Biochemist: The target is a ComF family protein from an uncultured Clostridium species. Its sequence is: MEGLGIVKYLFNCLLEIVYPRAYKCISCKMDIDEDVLCSKCLSQSSEANGSYKTLDIEKMYSCRYYSDSMRKLIVAYKSKKNFEVGEYFIKILIDKIEKEKIEFDLITFVPSSKVTIRKRGFDHGRYLAKGISSYFNKEIIEILYKTENSKEQKKLSAYERRKNMESAFKIIEKKSSVDGKRILFIDDILTTGYTVSICKSIIEKSYKVDIIPLTVIKSSI

The starting design, a 90-residue minibinder, is: QISEEIDELEAELYEQEDNAFEDYLDRLDDLLERARRRARGLGEDEQEELFAEADEEAIELFQEYMDRQDELHQQVEEAIEELEERRASQ

Predicted starting complex, target first:
């Protein structure tokens, strides 16, 4: 992977000499020197400092708050496979980990369904986790997979809905030893923490681990 | 013929997933805008309670979106299985 990254880097440098790249702000479309957003559009979203408590999670980390400009990045990344936005998300995840001095031994992520992976050609969580893994030289471990086992039930109670979601995630049998480890858990790009709360509960029933949730964009105030 | 039907079914699924995601984002935008408007002129304690309520609503919106996504995926997987069975019988 590193060798491929070096080749890609050198190739892009050659292209910029011959055909200088013009970046456009994904939100407002103005020309910019680098990045995916101009400073005005970026300022619509505040950095999320520190950690916060949500649901049954005592310490959750997020990089930025949701905004109109962040919505446009999310759509560009998820629907249009904009990997420049993907690289931006990895960059701010790394910056957040360093700023908060988050210590971890392993990386895992919220698994995408098989249908979602087929649609996009890749797994969002794996992509983000790979960027973090490469930078910090930490191993990615897959602990869960997601099934398509959803029931047609409207008007479920909160308890019943949570139980239904819990049944959609399964432990991958036979893992590397993870007991006693601190695991950085990469949630979806935009989340409330609900999915990671469920995943954390399932993992902690099987393993004695310290789960550290991290996401790109906090969907709440 | 059946391969074309599967391709069309998957394309329709992907469009419905994109629509469901944008619907979720529209509702999230409305929720957060309403919460910010109501917070104007309130004291800190009242704002904290308001934002806690908004967070609970955002969780419900996310749950509804996840349920919709899972439903779409299951419907398509079942439809593909039926088409594959029909293909094997022809």
């Amino acid at each position: 992977m590193e060798g491929l990254g070096i080749v890609k880097y050198l190739f892009n440098c050659l292209l910029e000499i011959v055909y200088p790249r013009a970046y456009k702000c994904i939100s407002c479309k103005m020309d910019i020197d680098e990045d995916v957003l101009c400073s005005k559009c970026l300022s619509q979203s505040s950095e999320a400092n520190g950690s916060y408590k949500t649901l049954d999670i005592e310490k959750m980390y997020s990089c930025r708050y949701y905004s109109d400009s962040m919505r446009k990045l999310i759509v560009a990344y998820k629907s249009k496979k904009n990997f420049e936005v993907g690289e931006y998300f990895i960059k701010i995840l790394i910056d957040k980990i360093e700023k908060e001095k988050i210590e971890f031994d392993l990386i895992t992520f919220v698994p995408s369904s098989k249908v979602t992976i087929r649609k996009r050609g890749f797994d969002h969580g794996r992509y983000l986790a790979k960027g973090i893994s490469s930078y910090f030289n930490k191993e990615i471990i897959e602990i869960l997979y997601k099934t398509e086992n959803s029931k047609e039930q409207k008007k479920l109670s909160a308890y019943e809905r949570r139980k239904n979601m819990e049944s959609a995630f399964k432990i991958i049998e036979k893992k590397s030893s993870v007991d006693g480890k601190r695991i950085l858990f990469i949630d979806d790009i935009l989340t409330t923490g609900y999915t990671v709360s469920i995943c954390k509960s399932i993992i902690e029933k099987s393993y004695k681990v310290d789960i550290i949730p991290l996401t790109v964009i906090k969907s709440s105030i | 013929q059946i391969s074309e039907e599967i391709d069309e079914l998957e394309a329709e699924l992907y469009e419905q997933e994109d629509n469901a995601f944008e619907d979720y984002l529209d509702r999230l935008d409305d929720l957060l805008e309403r919460a910010r408007r109501r917070a104007r002129g309130l004291g800190e304690d009242e704002q904290e309670e308001l934002f806690a309520e908004a967070d609970e609503e955002a969780i419900e919106l996310f749950q509804e979106y996840m349920d919709r996504q899972d439903e779409l995926h299951q419907q398509v997987e079942e439809a593909i299985e039926e088409l594959e069975e029909r293909r094997a019988s022809q």

Where does it sit?

Structural biologist: All structures and mutation effects here are computed predictions, not measurements. The binder's first helix lies along target Y66, R71, K78 and K119, and its second runs past target I221, T192, Y194, R161 and V115.

Biochemist: What happens in the first round, with L32W and A58N?

Structural biologist: Predicted binding is far weaker, so both are dropped. Binder L32 rests against target Y66 and I221, while binder A58 grazes target T192. Tryptophan may be too bulky, but the variant cannot be placed reliably, so no contacts show which mutation is responsible.

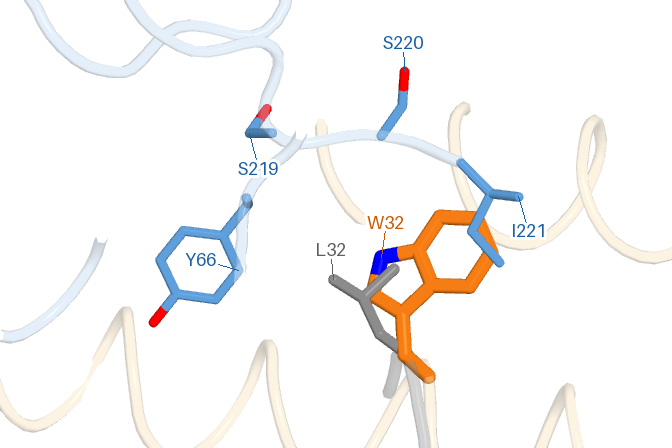
L32W overlaid on the earlier pose, with the old side chain gray, the new one orange and target Y66 and I221 blue. Each close-up shows one of several predicted models, with close polar atoms joined by dashes; some don't hold up in repeat predictions, and the text doesn't count them.

Biochemist: What about E22K and R36I, in the first helix?

Structural biologist: The variant is predicted to bind much worse, so the start remains the working design. Binder E22 forms a salt bridge with target R71, and binder R36 brushes target Y66. Lysine could repel that arginine, though with paired mutations and no dependable pose this is only an inference.

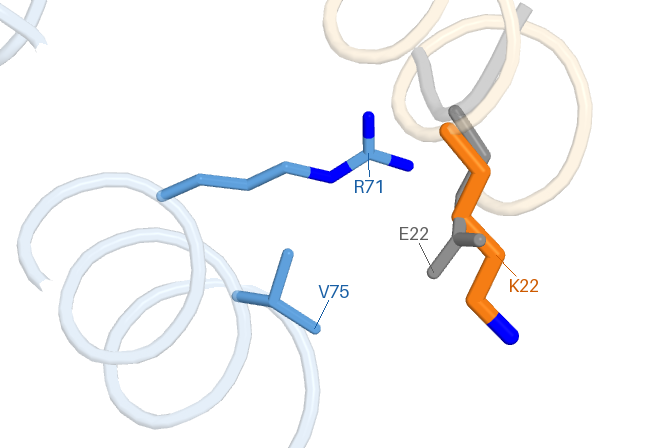
E22K overlaid on the earlier pose, beside target R71 and V75.

Biochemist: And A58N with H73D?

Structural biologist: Computed binding goes up, and both enter the working design. In the second helix, N58 gains a hydrogen bond to target S219 that alanine's side chain cannot make. D73 keeps histidine's contacts with target S113 and V115. Either mutation could contribute, and tryptophan now looks the likelier problem in the first round.

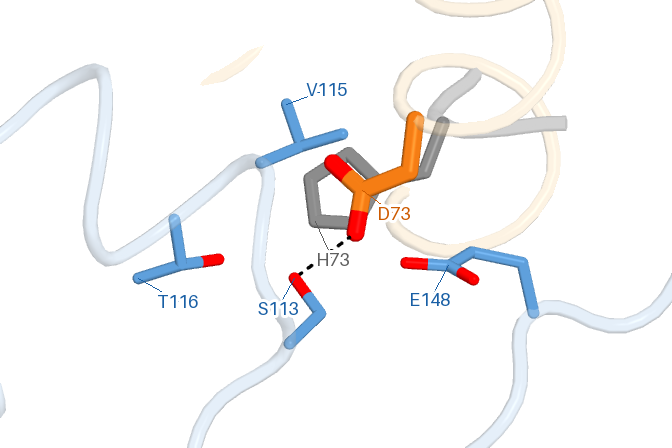
H73D beside target S113, V115 and T116.

Biochemist: What do F62E and Q63I do, midway along that helix?

Structural biologist: The design is predicted to bind more tightly, and both are kept. Where F62 simply leans on target T192, E62 hydrogen-bonds to target T191 and T192, including the latter's backbone. I63 retains glutamine's contact with target Y194 and also meets target R161. The threonine loop plausibly prefers a polar partner, although the two effects are not separated.

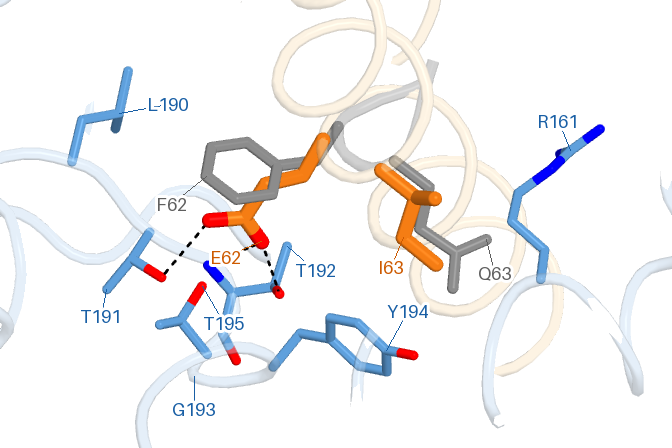
F62E and Q63I with target R161, T191, T192 and Y194.

Biochemist: How do D70Q and E77L fare?

Structural biologist: Predicted binding is about the same, and neither is kept. Q70 gives up aspartate's salt bridge to target K146 and hydrogen bond to target N149. L77 still touches target V115 and removes a negative charge near target E148, so a loss and a gain may cancel.

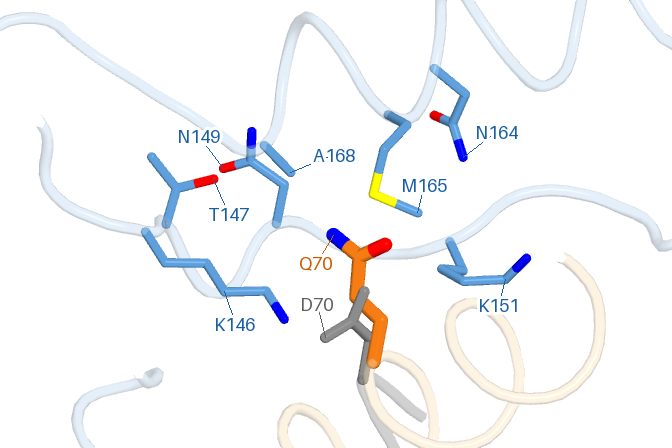
D70Q near target K146, N149 and M165.

Biochemist: And the charge reversals E56K and E62R?

Structural biologist: Computed binding hardly moves, so the working design stands. Binder position 56 has no lasting contact either way. R62 replaces glutamate's hydrogen bonds with a salt bridge to target D188 and a hydrogen bond to the backbone of target L190. This region seems to offer partners for either charge.

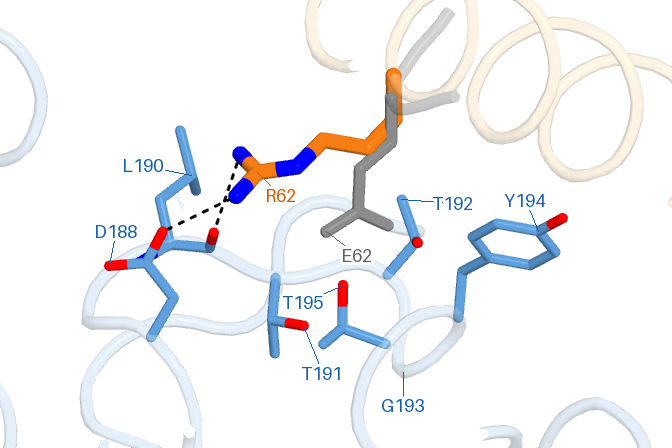
E62R with target D188, L190 and T192.

Biochemist: What comes of L13M and D67I?

Structural biologist: The modelled interaction gets weaker, and both are discarded. Binder D67 lightly touches target N149 and R161, whereas I67 lies against target Y66 in a shifted pose. Binder N58 loses its hydrogen bond, and binder E10 and E60 their salt bridges. Position 13 stays marginal, so the new hydrophobic side chain at 67 may be encouraging a poorer placement.

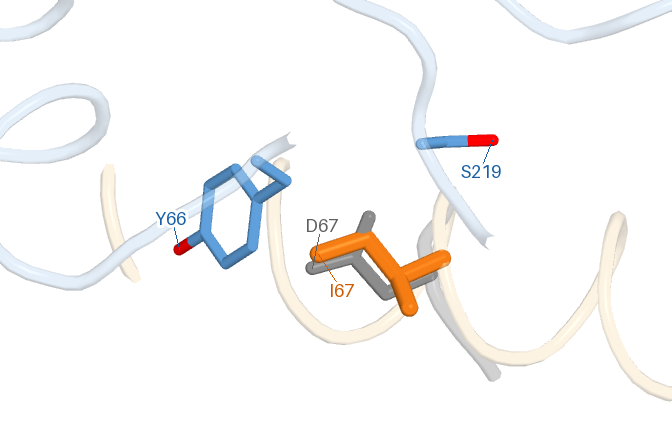
D67I with target Y66 and S219, the old binder overlaid on the new pose.

Biochemist: How about E60Y with E77Q?

Structural biologist: The variant is predicted to bind about as well, and is set aside. Y60 loses glutamate's salt bridge to target R161. Q77 leaves target V115 and only skims target R118, but it also removes the like charge near target E148, which may compensate.

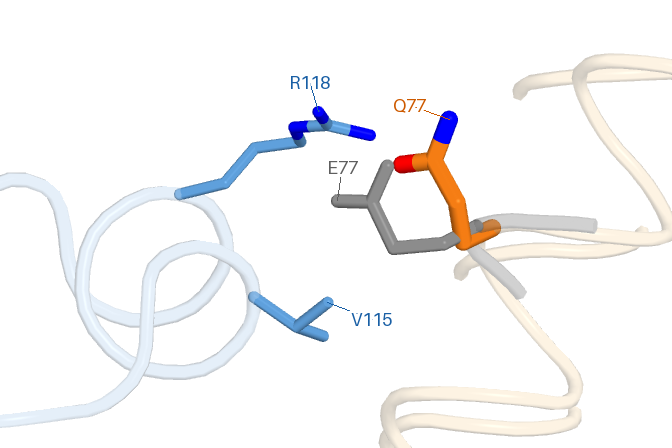
E77Q beside target V115 and R118.

Biochemist: What about F21L and D55F, one in each helix?

Structural biologist: Predicted binding is stronger, and both are carried forward. L21 keeps phenylalanine's contact with target K78 and trades target I74 for V75. Binder D55 scarcely reaches target S220 and I221, while F55 settles against target L55 and T192. Covering that surface with a ring plausibly helps, but neither mutation is isolated. Binder I59 and E60 also gain contacts with target R162, while some others are lost.

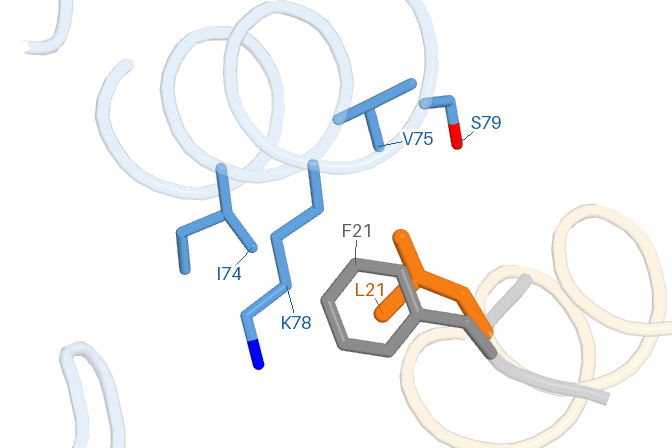
F21L among target I74, V75 and K78.

Biochemist: And E17D with D67T?

Structural biologist: The modelled interaction is essentially unchanged, so neither stays. The shorter D17 moves its salt bridge from target R120 to K119, and T67 sits more closely against target R161 than aspartate does. Contacts gained elsewhere on the first helix may balance those lost on the second.

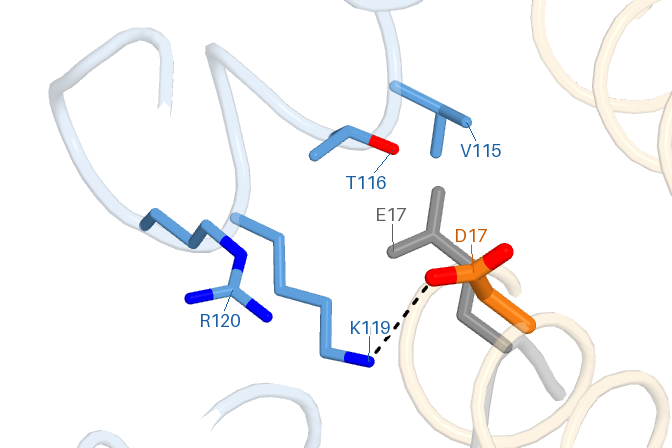
E17D near target K119 and R120.

Biochemist: What do Y14D and E56Q bring?

Structural biologist: Computed binding stays level, and the working design is retained. D14 replaces tyrosine's packing against target R120 with salt bridges to target K119 and R120. Q56 loses the bridge that binder E56 now makes to target R162, perhaps offsetting that gain.

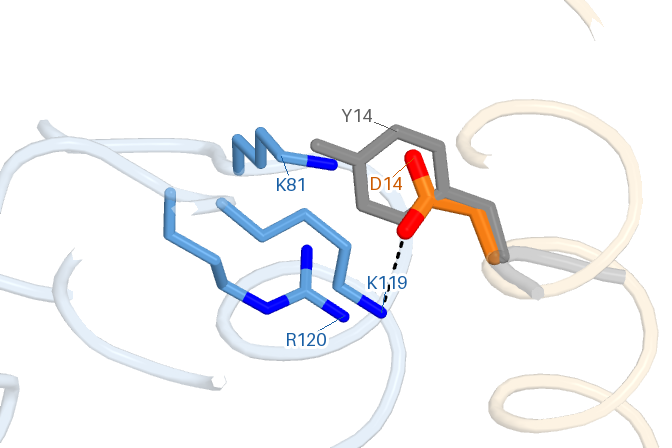
Y14D with target K81, K119 and R120.

Biochemist: And E10Q with E77I?

Structural biologist: Predicted binding is similar, and neither is adopted. Binder position 10 has no steady partner before or after. I77 exchanges glutamate's salt bridge to target R118 for packing against target V115, R118 and K119, apparently an even trade.

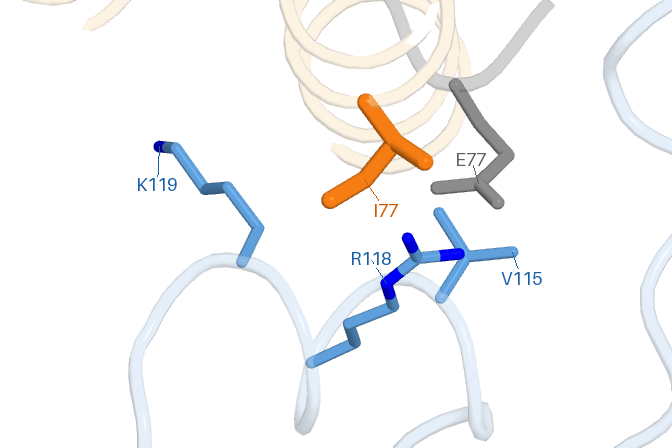
E77I beside target V115, R118 and K119.

Biochemist: What happens with E22Q and R36K?

Structural biologist: There is no clear change in computed binding, so both are left out. Q22 hydrogen-bonds to target R71 in place of the salt bridge, and binder position 36 stays clear of the target. A neutral polar residue therefore seems sufficient at 22.

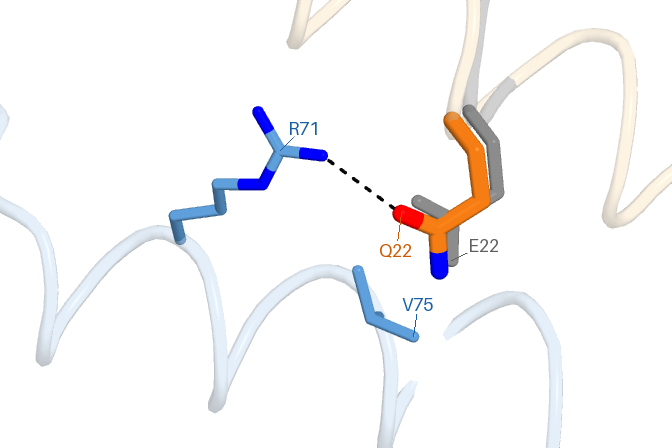
E22Q with target R71 and V75.

Biochemist: How does E56K do alongside E77D?

Structural biologist: The variant is predicted to bind about equally well, and is not kept. The mutations remove salt bridges to target R162 and R118, respectively, and D77 approaches the like charge of target E148. The contacts do not explain why this costs so little.

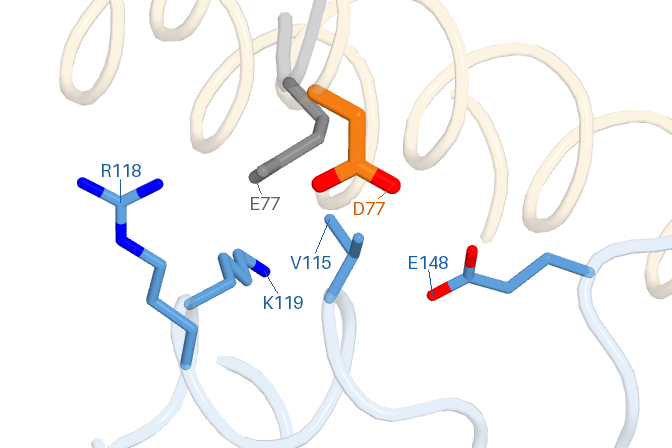
E77D near target R118 and E148.

Biochemist: And L32M with E62I?

Structural biologist: This design is predicted to bind more weakly, and is dropped. M32 preserves leucine's contacts with target Y66 and I221. I62 still touches target T192 but cannot make glutamate's hydrogen bonds. That is the likelier cause, since glutamate and arginine both bond to this loop and phenylalanine and isoleucine do not, though methionine may contribute.

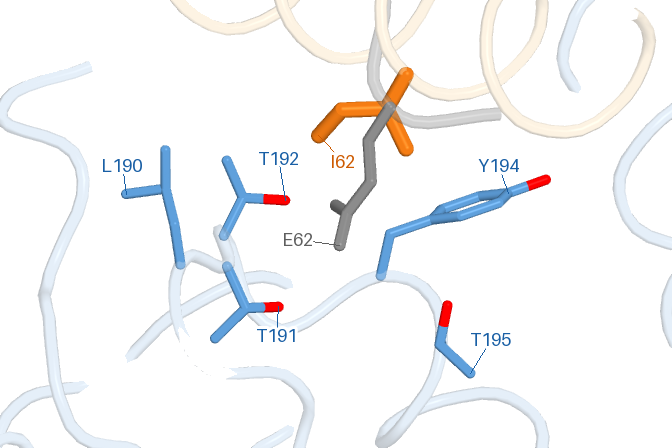
E62I with target T191, T192 and Y194.

Biochemist: What about L32Y and E77L?

Structural biologist: The modelled interaction holds steady, and neither is taken up. Y32 keeps leucine's contact with target I221 and swaps target Y66 for S220. L77 loses the salt bridge to target R118. An aromatic ring can evidently fit at binder position 32, at least in this design.

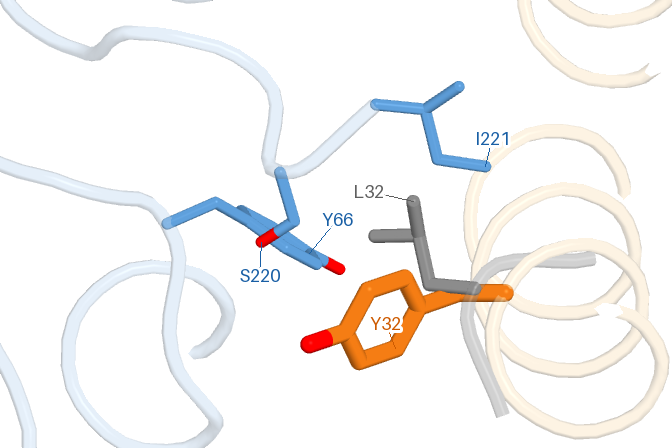
L32Y beside target Y66, S220 and I221.

Biochemist: What follows from I63V and D70S?

Structural biologist: Predicted binding is much the same, so the working design stands. The smaller V63 loses target M165 but still meets target R161 and Y194. S70 gives up the salt bridge to target K146, which again appears dispensable.

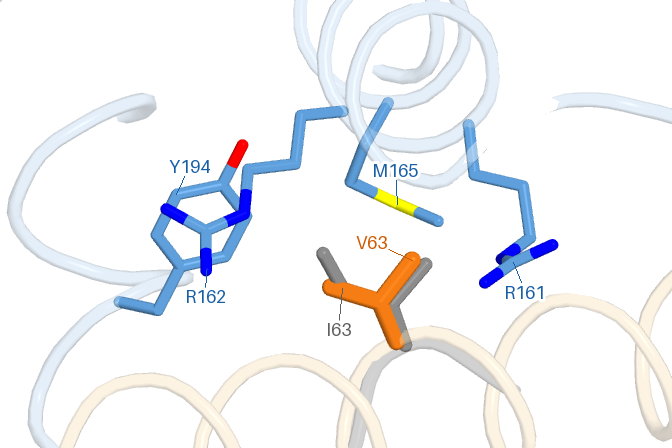
I63V among target R161, M165 and Y194.

Biochemist: And R36Y with E78D?

Structural biologist: Computed binding is little changed, and neither is retained. Y36 just reaches target S220 and I221, where arginine has no stable contact. Binder D78 loses glutamate's salt bridge to target K151, suggesting that this outlying pair matters little.

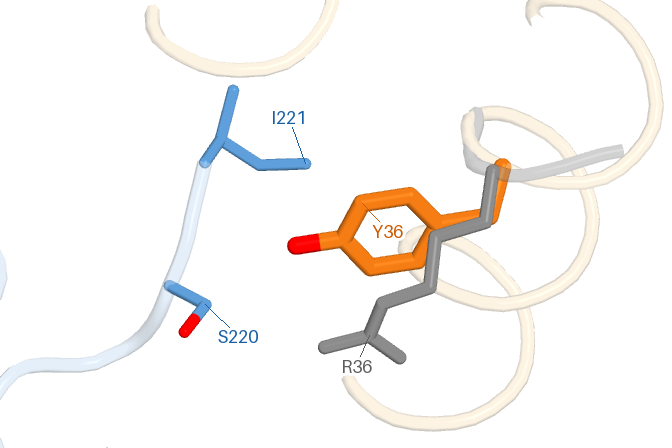
R36Y near target S220 and I221.

Biochemist: Which design is best overall?

Structural biologist: The one carrying F21L, D55F, A58N, F62E, Q63I and H73D. It is predicted to bind far better than the start, with a confidently modelled interface. Its sequence is: QISEEIDELEAELYEQEDNALEDYLDRLDDLLERARRRARGLGEDEQEELFAEAFEENIELEIEYMDRQDELDQQVEEAIEELEERRASQ

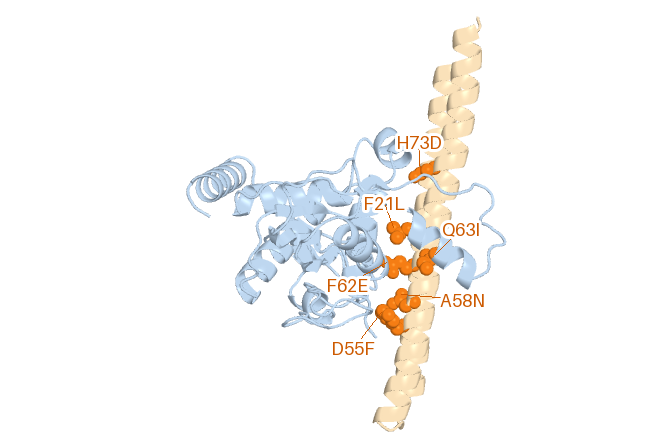
The final complex, with the target pale blue, the binder pale orange and side chains that differ from the start as orange spheres.

Biochemist: So what does this target want from a binder?

Structural biologist: The predictions favor a hydrogen-bonding side chain at binder position 62, glutamate or arginine, facing the target's L190 to T192 loop. Around it they favor hydrophobic binder residues F55, I59 and isoleucine or valine at 63, with polar N58 reaching target S219 and binder D73 beside target V115 and T116. Because the mutations come in pairs, individual credit remains an inference.

On the first helix, leucines 21, 25, 28 and 32 cover target V75, Y66 and I221, while binder E22, D26 and D29 surround target R71. Salt bridges from binder positions 56, 60, 70, 77 and 78 appear replaceable. The predictions argue against a nonpolar residue at 62 and, more tentatively, against lysine at 22, tryptophan at 32 and isoleucine at 67.